The target is 5'-3'-deoxyribonucleotidase.

Target sequence: MRILIDMDGVIADFDREFLQRWRKRHPDKFYVPLEERNTFYVKEQYPDELKPLVTEILLEPGFFRDMVPVPGAVDALIEMDARGFEVFICSSPLSAYKNSTLEKYEWVEKTLGFPWTKRVILTKDKTIVTGDFLIDDKPAITGVVKSPTWEHILYDRLYNRGTEKRRIAWDNWEEIFRNSSSIIKR

Starting nanobody (VHH), numbered sequentially along the chain: EVQLVESGGGVVQPGGSLRLSCAASGFLMGFYGMSWVRQAPGKGPEWVSRIFSSGKTTYYADSVKGRFTISRDNSKNTLYLQMNSLRPEDTALYYCARWNSFPNGFFSSSQGTLVTVSS

Predicted structure:
Amino acid sequence: MRILIDMDGVIADFDREFLQRWRKRHPDKFYVPLEERNTFYVKEQYPDELKPLVTEILLEPGFFRDMVPVPGAVDALIEMDARGFEVFICSSPLSAYKNSTLEKYEWVEKTLGFPWTKRVILTKDKTIVTGDFLIDDKPAITGVVKSPTWEHILYDRLYNRGTEKRRIAWDNWEEIFRNSSSIIKR
Amino acid sequence: EVQLVESGGGVVQPGGSLRLSCAASGFLMGFYGMSWVRQAPGKGPEWVSRIFSSGKTTYYADSVKGRFTISRDNSKNTLYLQMNSLRPEDTALYYCARWNSFPNGFFSSSQGTLVTVSS
């Protein structure tokens, strides 16, 4: 079974890194607490006058390299691989890609080890990537392929609730895949 | 830089107890599973125990089950191994290791702590 796993907000804690940097650069400005994050795009929760400053944070050197993992993510990826799942990290770099492309590889090497860098797929269109499952927090994944090969399983976040898709978190991932005989076959 | 420093080893009589500690720096231990590994004189490395990042799930080698207890304090960035009912065959250099991303491999960046069980 091939499992495609998103990076930001799924295995790398994007919201924590953003808020930490925002509070450091802008200690006197409005901010959204982590528990109140409820839009997929972080800047949608910030006033229009602050949106350029939000973008500047995302473009800082080290933003994608320095994120801490999402709790339980590293254990889950290592265990999936040990069970013989074919695991790939499938991520969309920023359109302003200068830092994010290299730094996503650096994050993977630092967090999971060099061999995992061979499992990175960077794309702006995940529908063209073949797989059995896509674990991704984005509410809808669209692209040029209307019926991609994978089932989208939502990584559970506030901003993707209210959909009919199956949901996963790192504390229950084994249950989600235990009930699928096709996953167990390898 | 990732560093792991073991302590708490020593010489103890059979049936005695020791508590090993592993202090981590350069990473937040709470995001990673951790293991204890030992290497007896003239032997290859032997996995002893592992613990998930949350501390809720633990595993032991059959040779130590019921005698050793792995634990962690993520707020102190520290891993522990409580060793009770020690036997001469437990004599080894003990390391802590972070779970690595490769099957069959482990990461060790430390010198270990020596445990000697003798009468």
């Amino acid at each position: 079974m091939r499992i495609l796993i998103d990076m930001d907000g799924v295995i790398a804690d994007f919201d924590r890194e953003f808020l930490q940097r925002w509070r450091k650069r802008h200690p006197d400005k409005f901010y959204v607490p982590l528990e109140e994050r409820n839009t997929f795009y972080v800047k949608e929760q910030y006033p229009d006058e602050l949106k350029p400053l939000v973008t500047e944070i995302l473009l800082e050197p080290g933003f994608f390299r320095d994120m801490v993992p999402v709790p339980g993510a590293v254990d889950a990826l290592i265990e999936m691989d040990a069970r013989g799942f074919e695991v790939f990290i499938c991520s969309s770099p920023l359109s302003a890609y200068k830092n994010s492309t290299l730094e996503k590889y650096e994050w993977v090497e630092k967090t999971l080890g060099f061999p995992w860098t061979k499992r990175v797929i960077l794309t702006k269109d995940k529908t063209i990537v073949t797989g059995d499952f896509l674990i991704d927090d984005k509410p809808a994944i669209t692209g040029v392929v209307k019926s991609p090969t994978w089932e989208h399983i939502l990584y559970d976040r506030l901003y993707n609730r209210g959909t009919e898709k199956r949901r996963i978190a790192w504390d229950n991932w084994e249950e989600i895949f235990r009930n699928s005989s096709s996953i167990i076959k390898r | 830089e990732v560093q792991l420093v073991e302590s708490g080893g020593g010489v103890v009589q059979p049936g005695g107890s020791l508590r090993l500690s592993c202090a981590a720096s350069g990473f937040l231990m709470g995001f990673y599973g951790m293991s204890w590994v030992r290497q007896a004189p003239g032997k290859g490395p032997e996995w002893v125990s592992r613990i998930f990042s949350s501390g809720k799930t633990t595993y032991y080698a059959d040779s130590v089950k019921g005698r050793f207890t792995i634990s962690r304090d993520n707020s102190k960035n520290t891993l522990y191994l409580q060793m009770n009912s020690l036997r001469p065959e437990d004599t080894a250099l003990y390391y802590c290791a972070r779970w690595n991303s490769f099957p069959n491999g482990f990461f060790s960046s430390s010198q270990g702590t020596l445990v000697t069980v003798s009468s």

Every structure and binding outcome described here is a computational prediction, not a measurement.

The first design carries Pro103Ser, at a binder position with no consistent target contact. It scores below the starting design, which remains the current lead. The variant cannot be placed on the target with confidence. The contacts do not explain the drop, although proline restricts the backbone and may help hold this loop in shape.

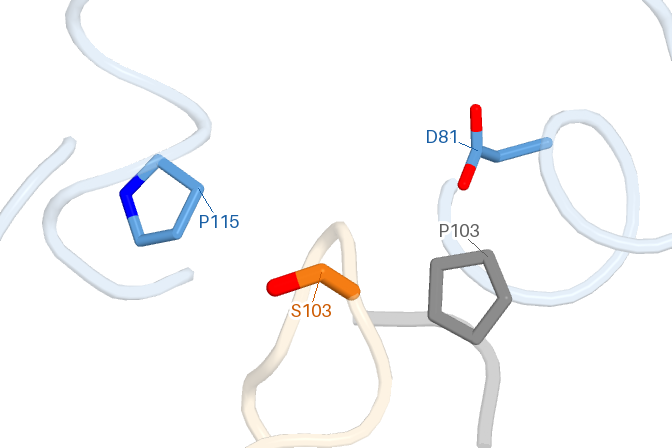
Pro103Ser near target Asp81 and Pro115, with the old side chain in gray, the new one in orange and target residues in blue. Dashes in these pictures mark polar contacts in a single prediction; some don't hold up in repeat predictions, and the text doesn't count them.

Phe31Ile replaces a binder ring that rests on Val68, Pro69 and Pro71 in a target loop. This design is a far poorer predicted binder than the lead, and no reliable binding arrangement emerges. Aromatic rings stack well against prolines, and the smaller, branched isoleucine probably cannot cover the same surface.

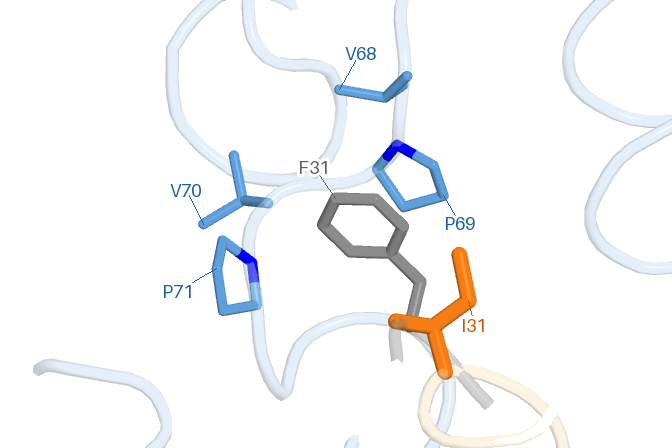
Phe31Ile beside target Val68, Pro69, Val70 and Pro71.

Phe31Trp/Phe102Tyr enlarges that same ring and adds a hydroxyl to binder Phe102, which lies against target Pro115. The pair scores far below the lead. Its position on the target is uncertain, so neither mutation can be singled out, but keeping both residues aromatic is evidently not enough.

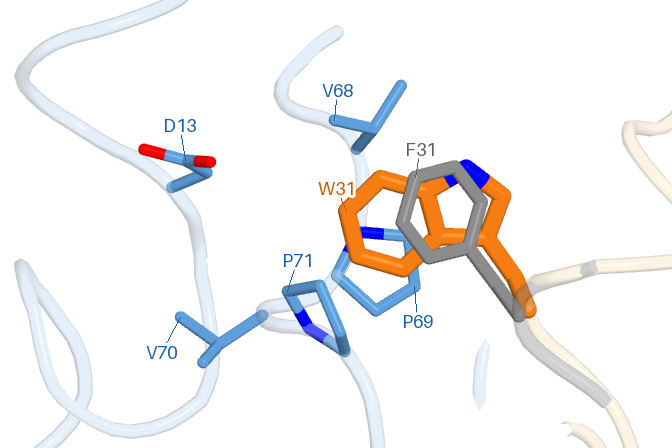
Phe31Trp, overlaid on the lead's pose, with target Asp13 and Val68 through Pro71.

Asn100His alters a binder residue that only grazes target Ile78. The design scores about level with the lead and is not kept. His100 finds no steady partner and the binder shifts, so that its Phe52 gains contact with target Glu79 while its Tyr32 leaves target Val74. The gain and loss may roughly cancel.

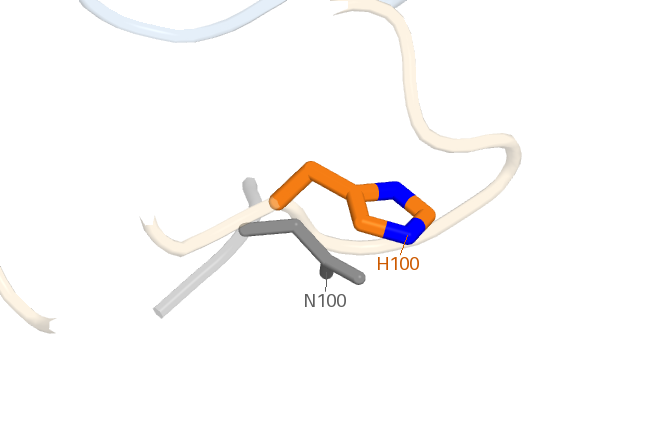
Asn100His, with no target residue close enough to be drawn.

Arg50Leu puts a hydrocarbon side chain where the binder forms a salt bridge with Glu79 on a target helix. The result is a far poorer predicted binder, with no dependable model of the complex. Leucine is shorter and uncharged, and it likely leaves the glutamate without a compensating charge.

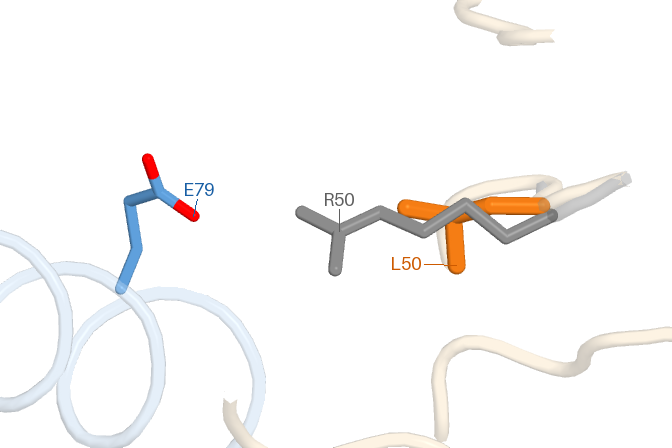
Arg50Leu, overlaid on the lead's pose, opposite target Glu79.

Phe31Tyr/Tyr32His changes neighbouring binder rings, the first seated on the target's proline-bearing loop and the second on the helical residues Val74 and Thr111. This design scores far below the lead and has no well-defined placement. A hydroxyl at 31 and a smaller, more polar ring at 32 could each disturb largely nonpolar packing, but their effects are not separated.

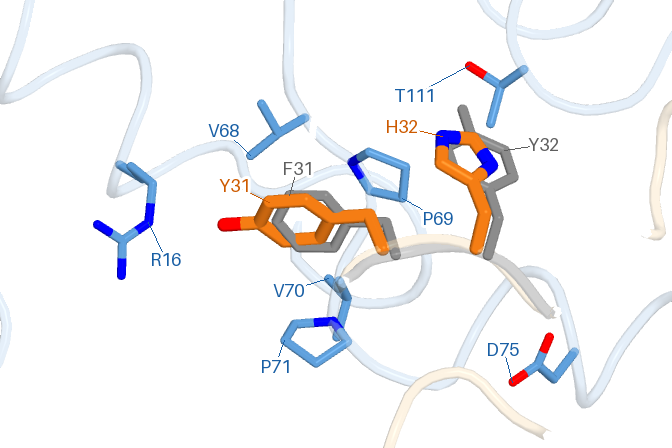
Phe31Tyr/Tyr32His among target residues including Val68, Pro69, Pro71, Asp75 and Thr111.

In Tyr32Ser/Ser101Val, the binder gives up the ring that meets target Val74 and Thr111, and valine replaces a serine that brushes target Ile78, Asp81 and Trp116. Predicted binding is far poorer than the lead's. The complex is too uncertain for new contacts to be read. Lost packing at 32 is a plausible cause, though added bulk at 101 may contribute.

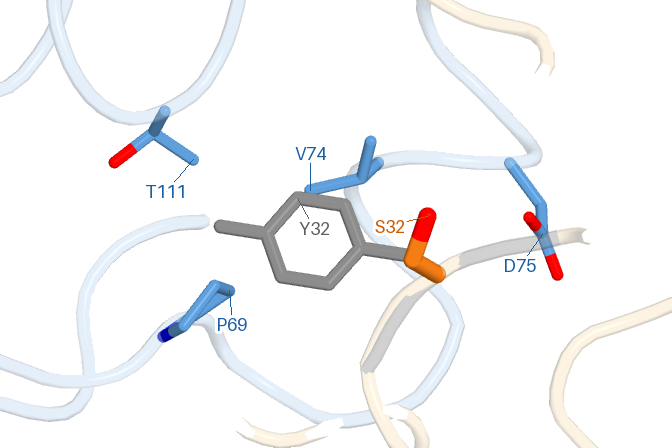
Tyr32Ser, overlaid on the lead's pose, with target Pro69, Val74, Asp75 and Thr111.

Arg50His exchanges the binder's partner for target Glu79 for an imidazole ring. It scores far below the lead, without settling into a trustworthy pose. Histidine is polar but shorter than arginine and mostly neutral, so this result and the leucine one suggest that Glu79 needs a positive charge within reach.

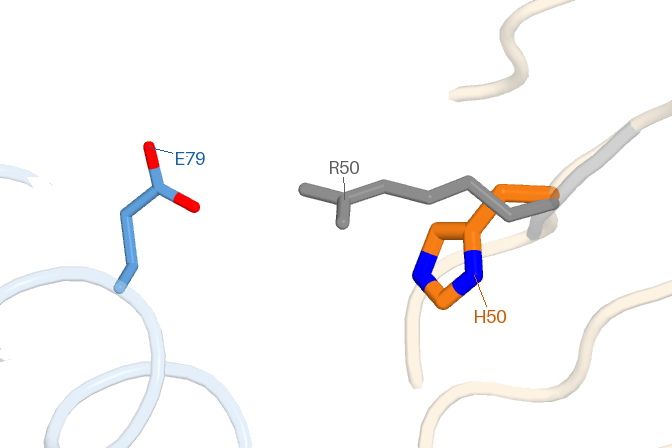
Arg50His, overlaid on the lead's pose, opposite target Glu79.

Phe52Lys replaces a binder ring that lies against Asp75, on the same target helix as Glu79. The design scores far above the starting sequence and becomes the current lead. Lys52 keeps the contact with Asp75 and adds a salt bridge to target Glu174, while binder Asn100 settles against target Ile78. A polar side chain probably suits these acidic surroundings much better than phenylalanine, which offers carboxylates neither a charge nor a conventional hydrogen bond.

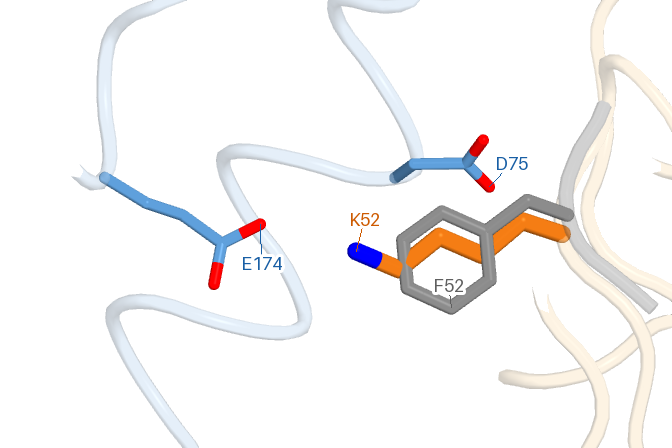
Phe52Lys with target Asp75 and Glu174.

Arg98Trp, made on the Lys52 lead, removes a binder arginine that hydrogen bonds to the backbone of target Lys110. It is a poorer predicted binder and is dropped. Trp98 leans on target Thr111 instead, and that packing apparently does not make up for the lost hydrogen bond.

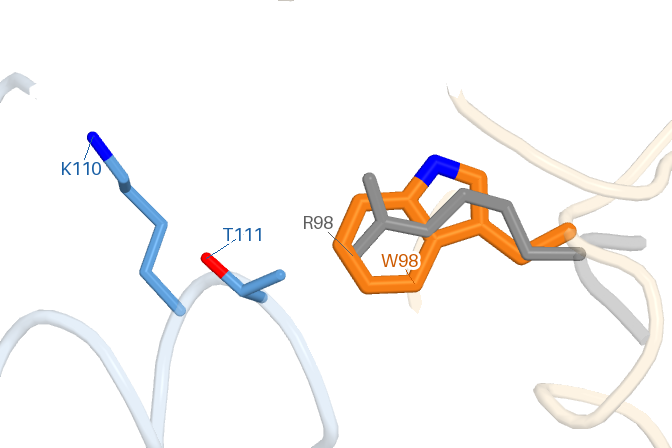
Arg98Trp beside target Lys110 and Thr111.

Ser101Gly removes a binder side chain that has no persistent target contact in the current lead. This design scores above the lead and replaces it, carrying Lys52 and Gly101 forward. Gly101 only skims target Ile78 and Ala82, and binder Asn100 loses its packing against Ile78. These contacts do not account for the gain; glycine may let the loop adopt a more comfortable backbone shape.

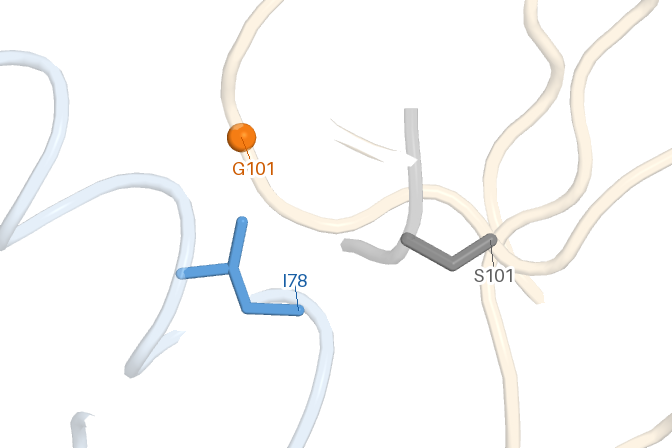
Ser101Gly near target Ile78, with the earlier binder overlaid on the new pose.

Tyr32Thr/Arg50Ser shortens both the binder residue that covers target Val74 and Thr111 and the one that pairs with target Glu79. The combination scores below the lead. Thr32 makes only glancing contact with Val74 and Asp75, and Ser50 has no steady partner. Binder Lys52 leaves Asp75 and Glu174 to form a salt bridge with Glu79. The binder's Trp99 and Phe102 gain packing on target Glu79 and Ala82, respectively, while its Arg98 loses the bond to Lys110. Lysine standing in for Arg50 may explain why a binding arrangement survives here, unlike in the earlier designs mutated at 50.

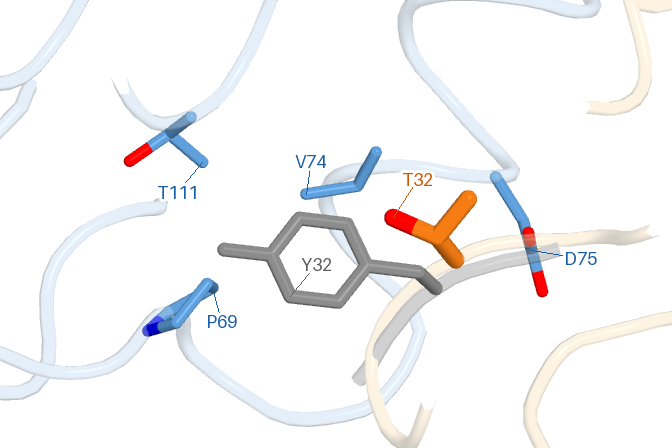
Tyr32Thr with target Pro69, Val74, Asp75 and Thr111.

Phe31Trp now appears alone, changing the binder ring that spans target Val68, Pro69 and Pro71. The design is a poorer predicted binder than the lead. Trp31 retains Val68 and Pro69 but loses Pro71, and binder Arg98 no longer bonds to the target's Lys110 backbone. The larger ring seems to fit this loop less well, with effects that spread to nearby contacts.

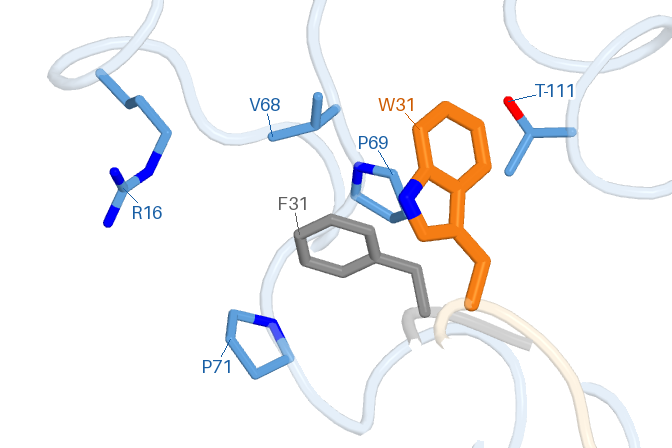
Phe31Trp with target Arg16, Val68, Pro69, Pro71 and Thr111.

Asn100Tyr places a large ring at a binder position that is in marginal contact with target Ile78. Predicted binding is essentially unchanged, and the lead keeps Asn100. Tyr100 reaches target Leu112 and Gly113, and binder Tyr32 picks up target Pro69. Since histidine also makes little difference, position 100 appears tolerant, and extra contact there need not mean a better design.

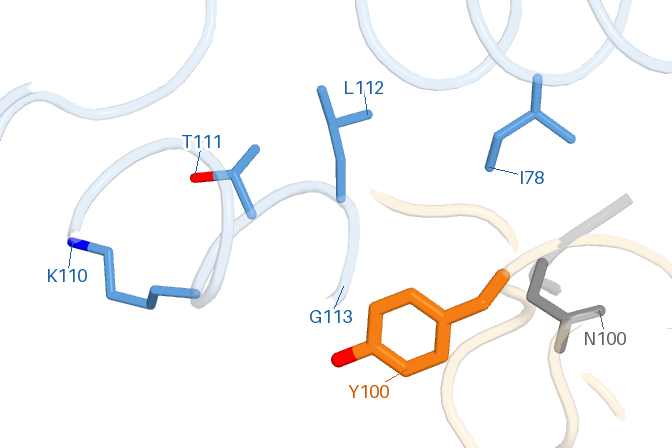
Asn100Tyr with target Ile78 and Lys110 through Gly113.

Lys52His/Phe102Lys changes the binder lysine that touches target Asp75 and pairs with Glu174, along with a phenylalanine that by now only brushes target Asp81. The design is a better predicted binder, and both mutations pass into the current lead. His52 stays against Asp75 without the Glu174 salt bridge, and Lys102 makes no lasting target contact. That bridge is therefore dispensable here, which fits the idea that polarity is what counts at 52. Lysine may also suit a largely exposed position 102 better than phenylalanine, but neither mutation can be credited alone.

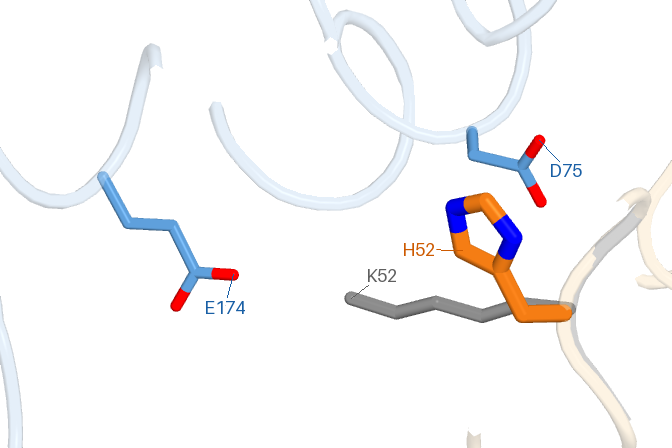
Lys52His with target Asp75 and Glu174.

Phe31Met/Tyr32Trp puts a flexible chain where the binder meets target Val68, Pro69 and Pro71, and a bulkier ring where it meets Val74 and Thr111. It scores far below the lead and yields no credible pose. The individual effects are unknown, but the result agrees with the other mutations at 31 and 32 in suggesting that this surface selects for shape as well as hydrophobicity.

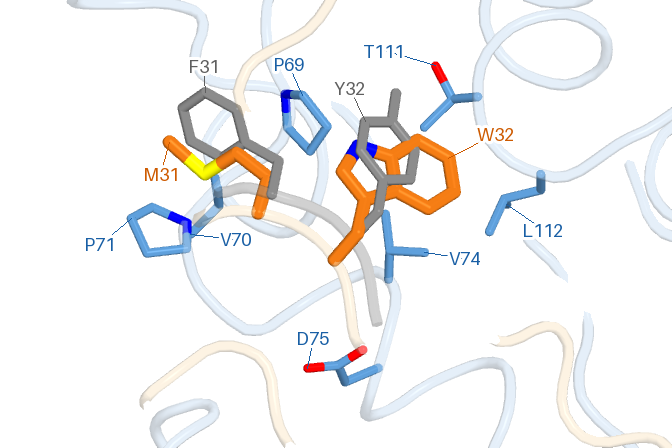
Phe31Met/Tyr32Trp among target residues including Pro69, Pro71, Val74 and Thr111.

Ser53Asn lengthens a binder residue that hydrogen bonds to target Asp75 through both its backbone and its hydroxyl. This is a far poorer predicted binder than the lead, and its placement is unresolved. Asparagine can also donate hydrogen bonds, but its larger amide probably cannot reproduce serine's close fit around the carboxylate.

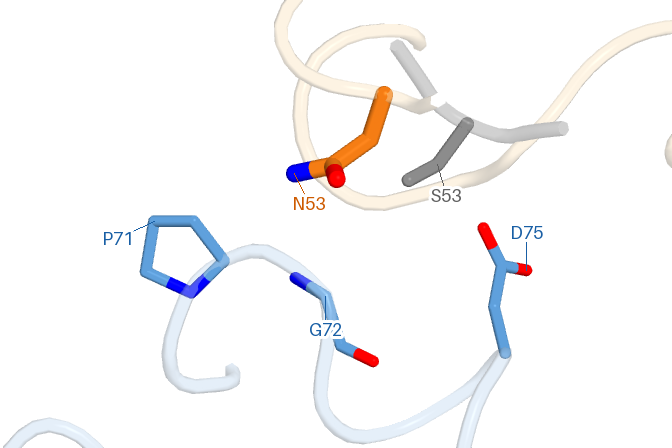
Ser53Asn with target Pro71, Gly72 and Asp75.

Arg98Thr shortens the binder arginine, which in the current lead hydrogen bonds to the backbone of target Lys110 and Thr111. The design scores far below the lead. Thr98 has no stable target contact, the binder shifts, and its Tyr32 loses Thr111. Taken with the tryptophan variant, this suggests that arginine's reach and hydrogen bond donors help hold this side of the interface in position.

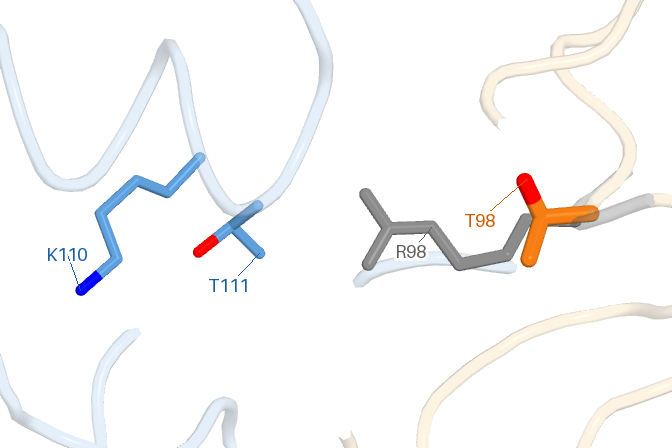
Arg98Thr beside target Lys110 and Thr111.

The best design overall is Phe52His/Ser101Gly/Phe102Lys relative to the starting nanobody. It is a far better predicted binder than the start, and its interface is modelled with confidence.

Final sequence: EVQLVESGGGVVQPGGSLRLSCAASGFLMGFYGMSWVRQAPGKGPEWVSRIHSSGKTTYYADSVKGRFTISRDNSKNTLYLQMNSLRPEDTALYYCARWNGKPNGFFSSSQGTLVTVSS

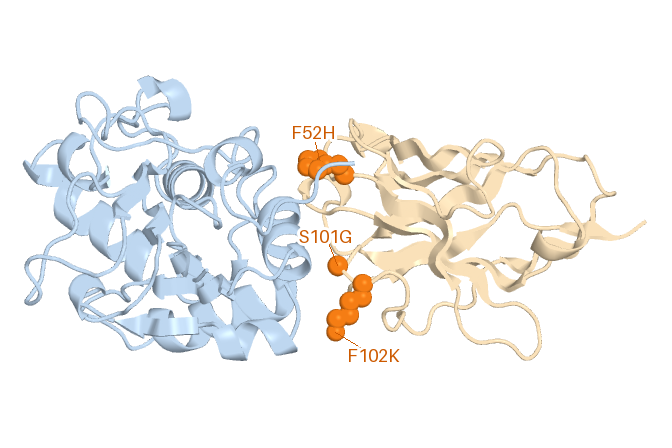
The whole final complex, with the target in pale blue, the binder in pale orange and the side chains that differ from the start as orange spheres.

Against this target, the predictions favor a binder that combines closely fitted aromatic packing with polar partners for an acidic helix. Binder Phe31 covers target Val68, Pro69 and Pro71, and binder Tyr32 covers Val74 and Thr111. Target Asp75 takes hydrogen bonds from the binder's Gly33 backbone and from a small serine at 53. Target Glu79 is best served by the long, positive Arg50, while Arg98 secures the target backbone at Lys110 and Thr111. At binder position 52, next to Asp75, the higher-scoring designs carry polar lysine or histidine. Glycine is preferred to serine at 101, position 100 accepts varied side chains, and 102 need not be aromatic.

The predictions disfavor phenylalanine among the acidic residues around 52, replacing either arginine, enlarging Ser53 to asparagine, and exchanging Pro103 for serine despite its lack of steady contact. They also favor leaving Phe31 and Tyr32 intact: every design that alters either scores lower, even with similar aromatic residues, although Tyr32 is only ever changed alongside another position.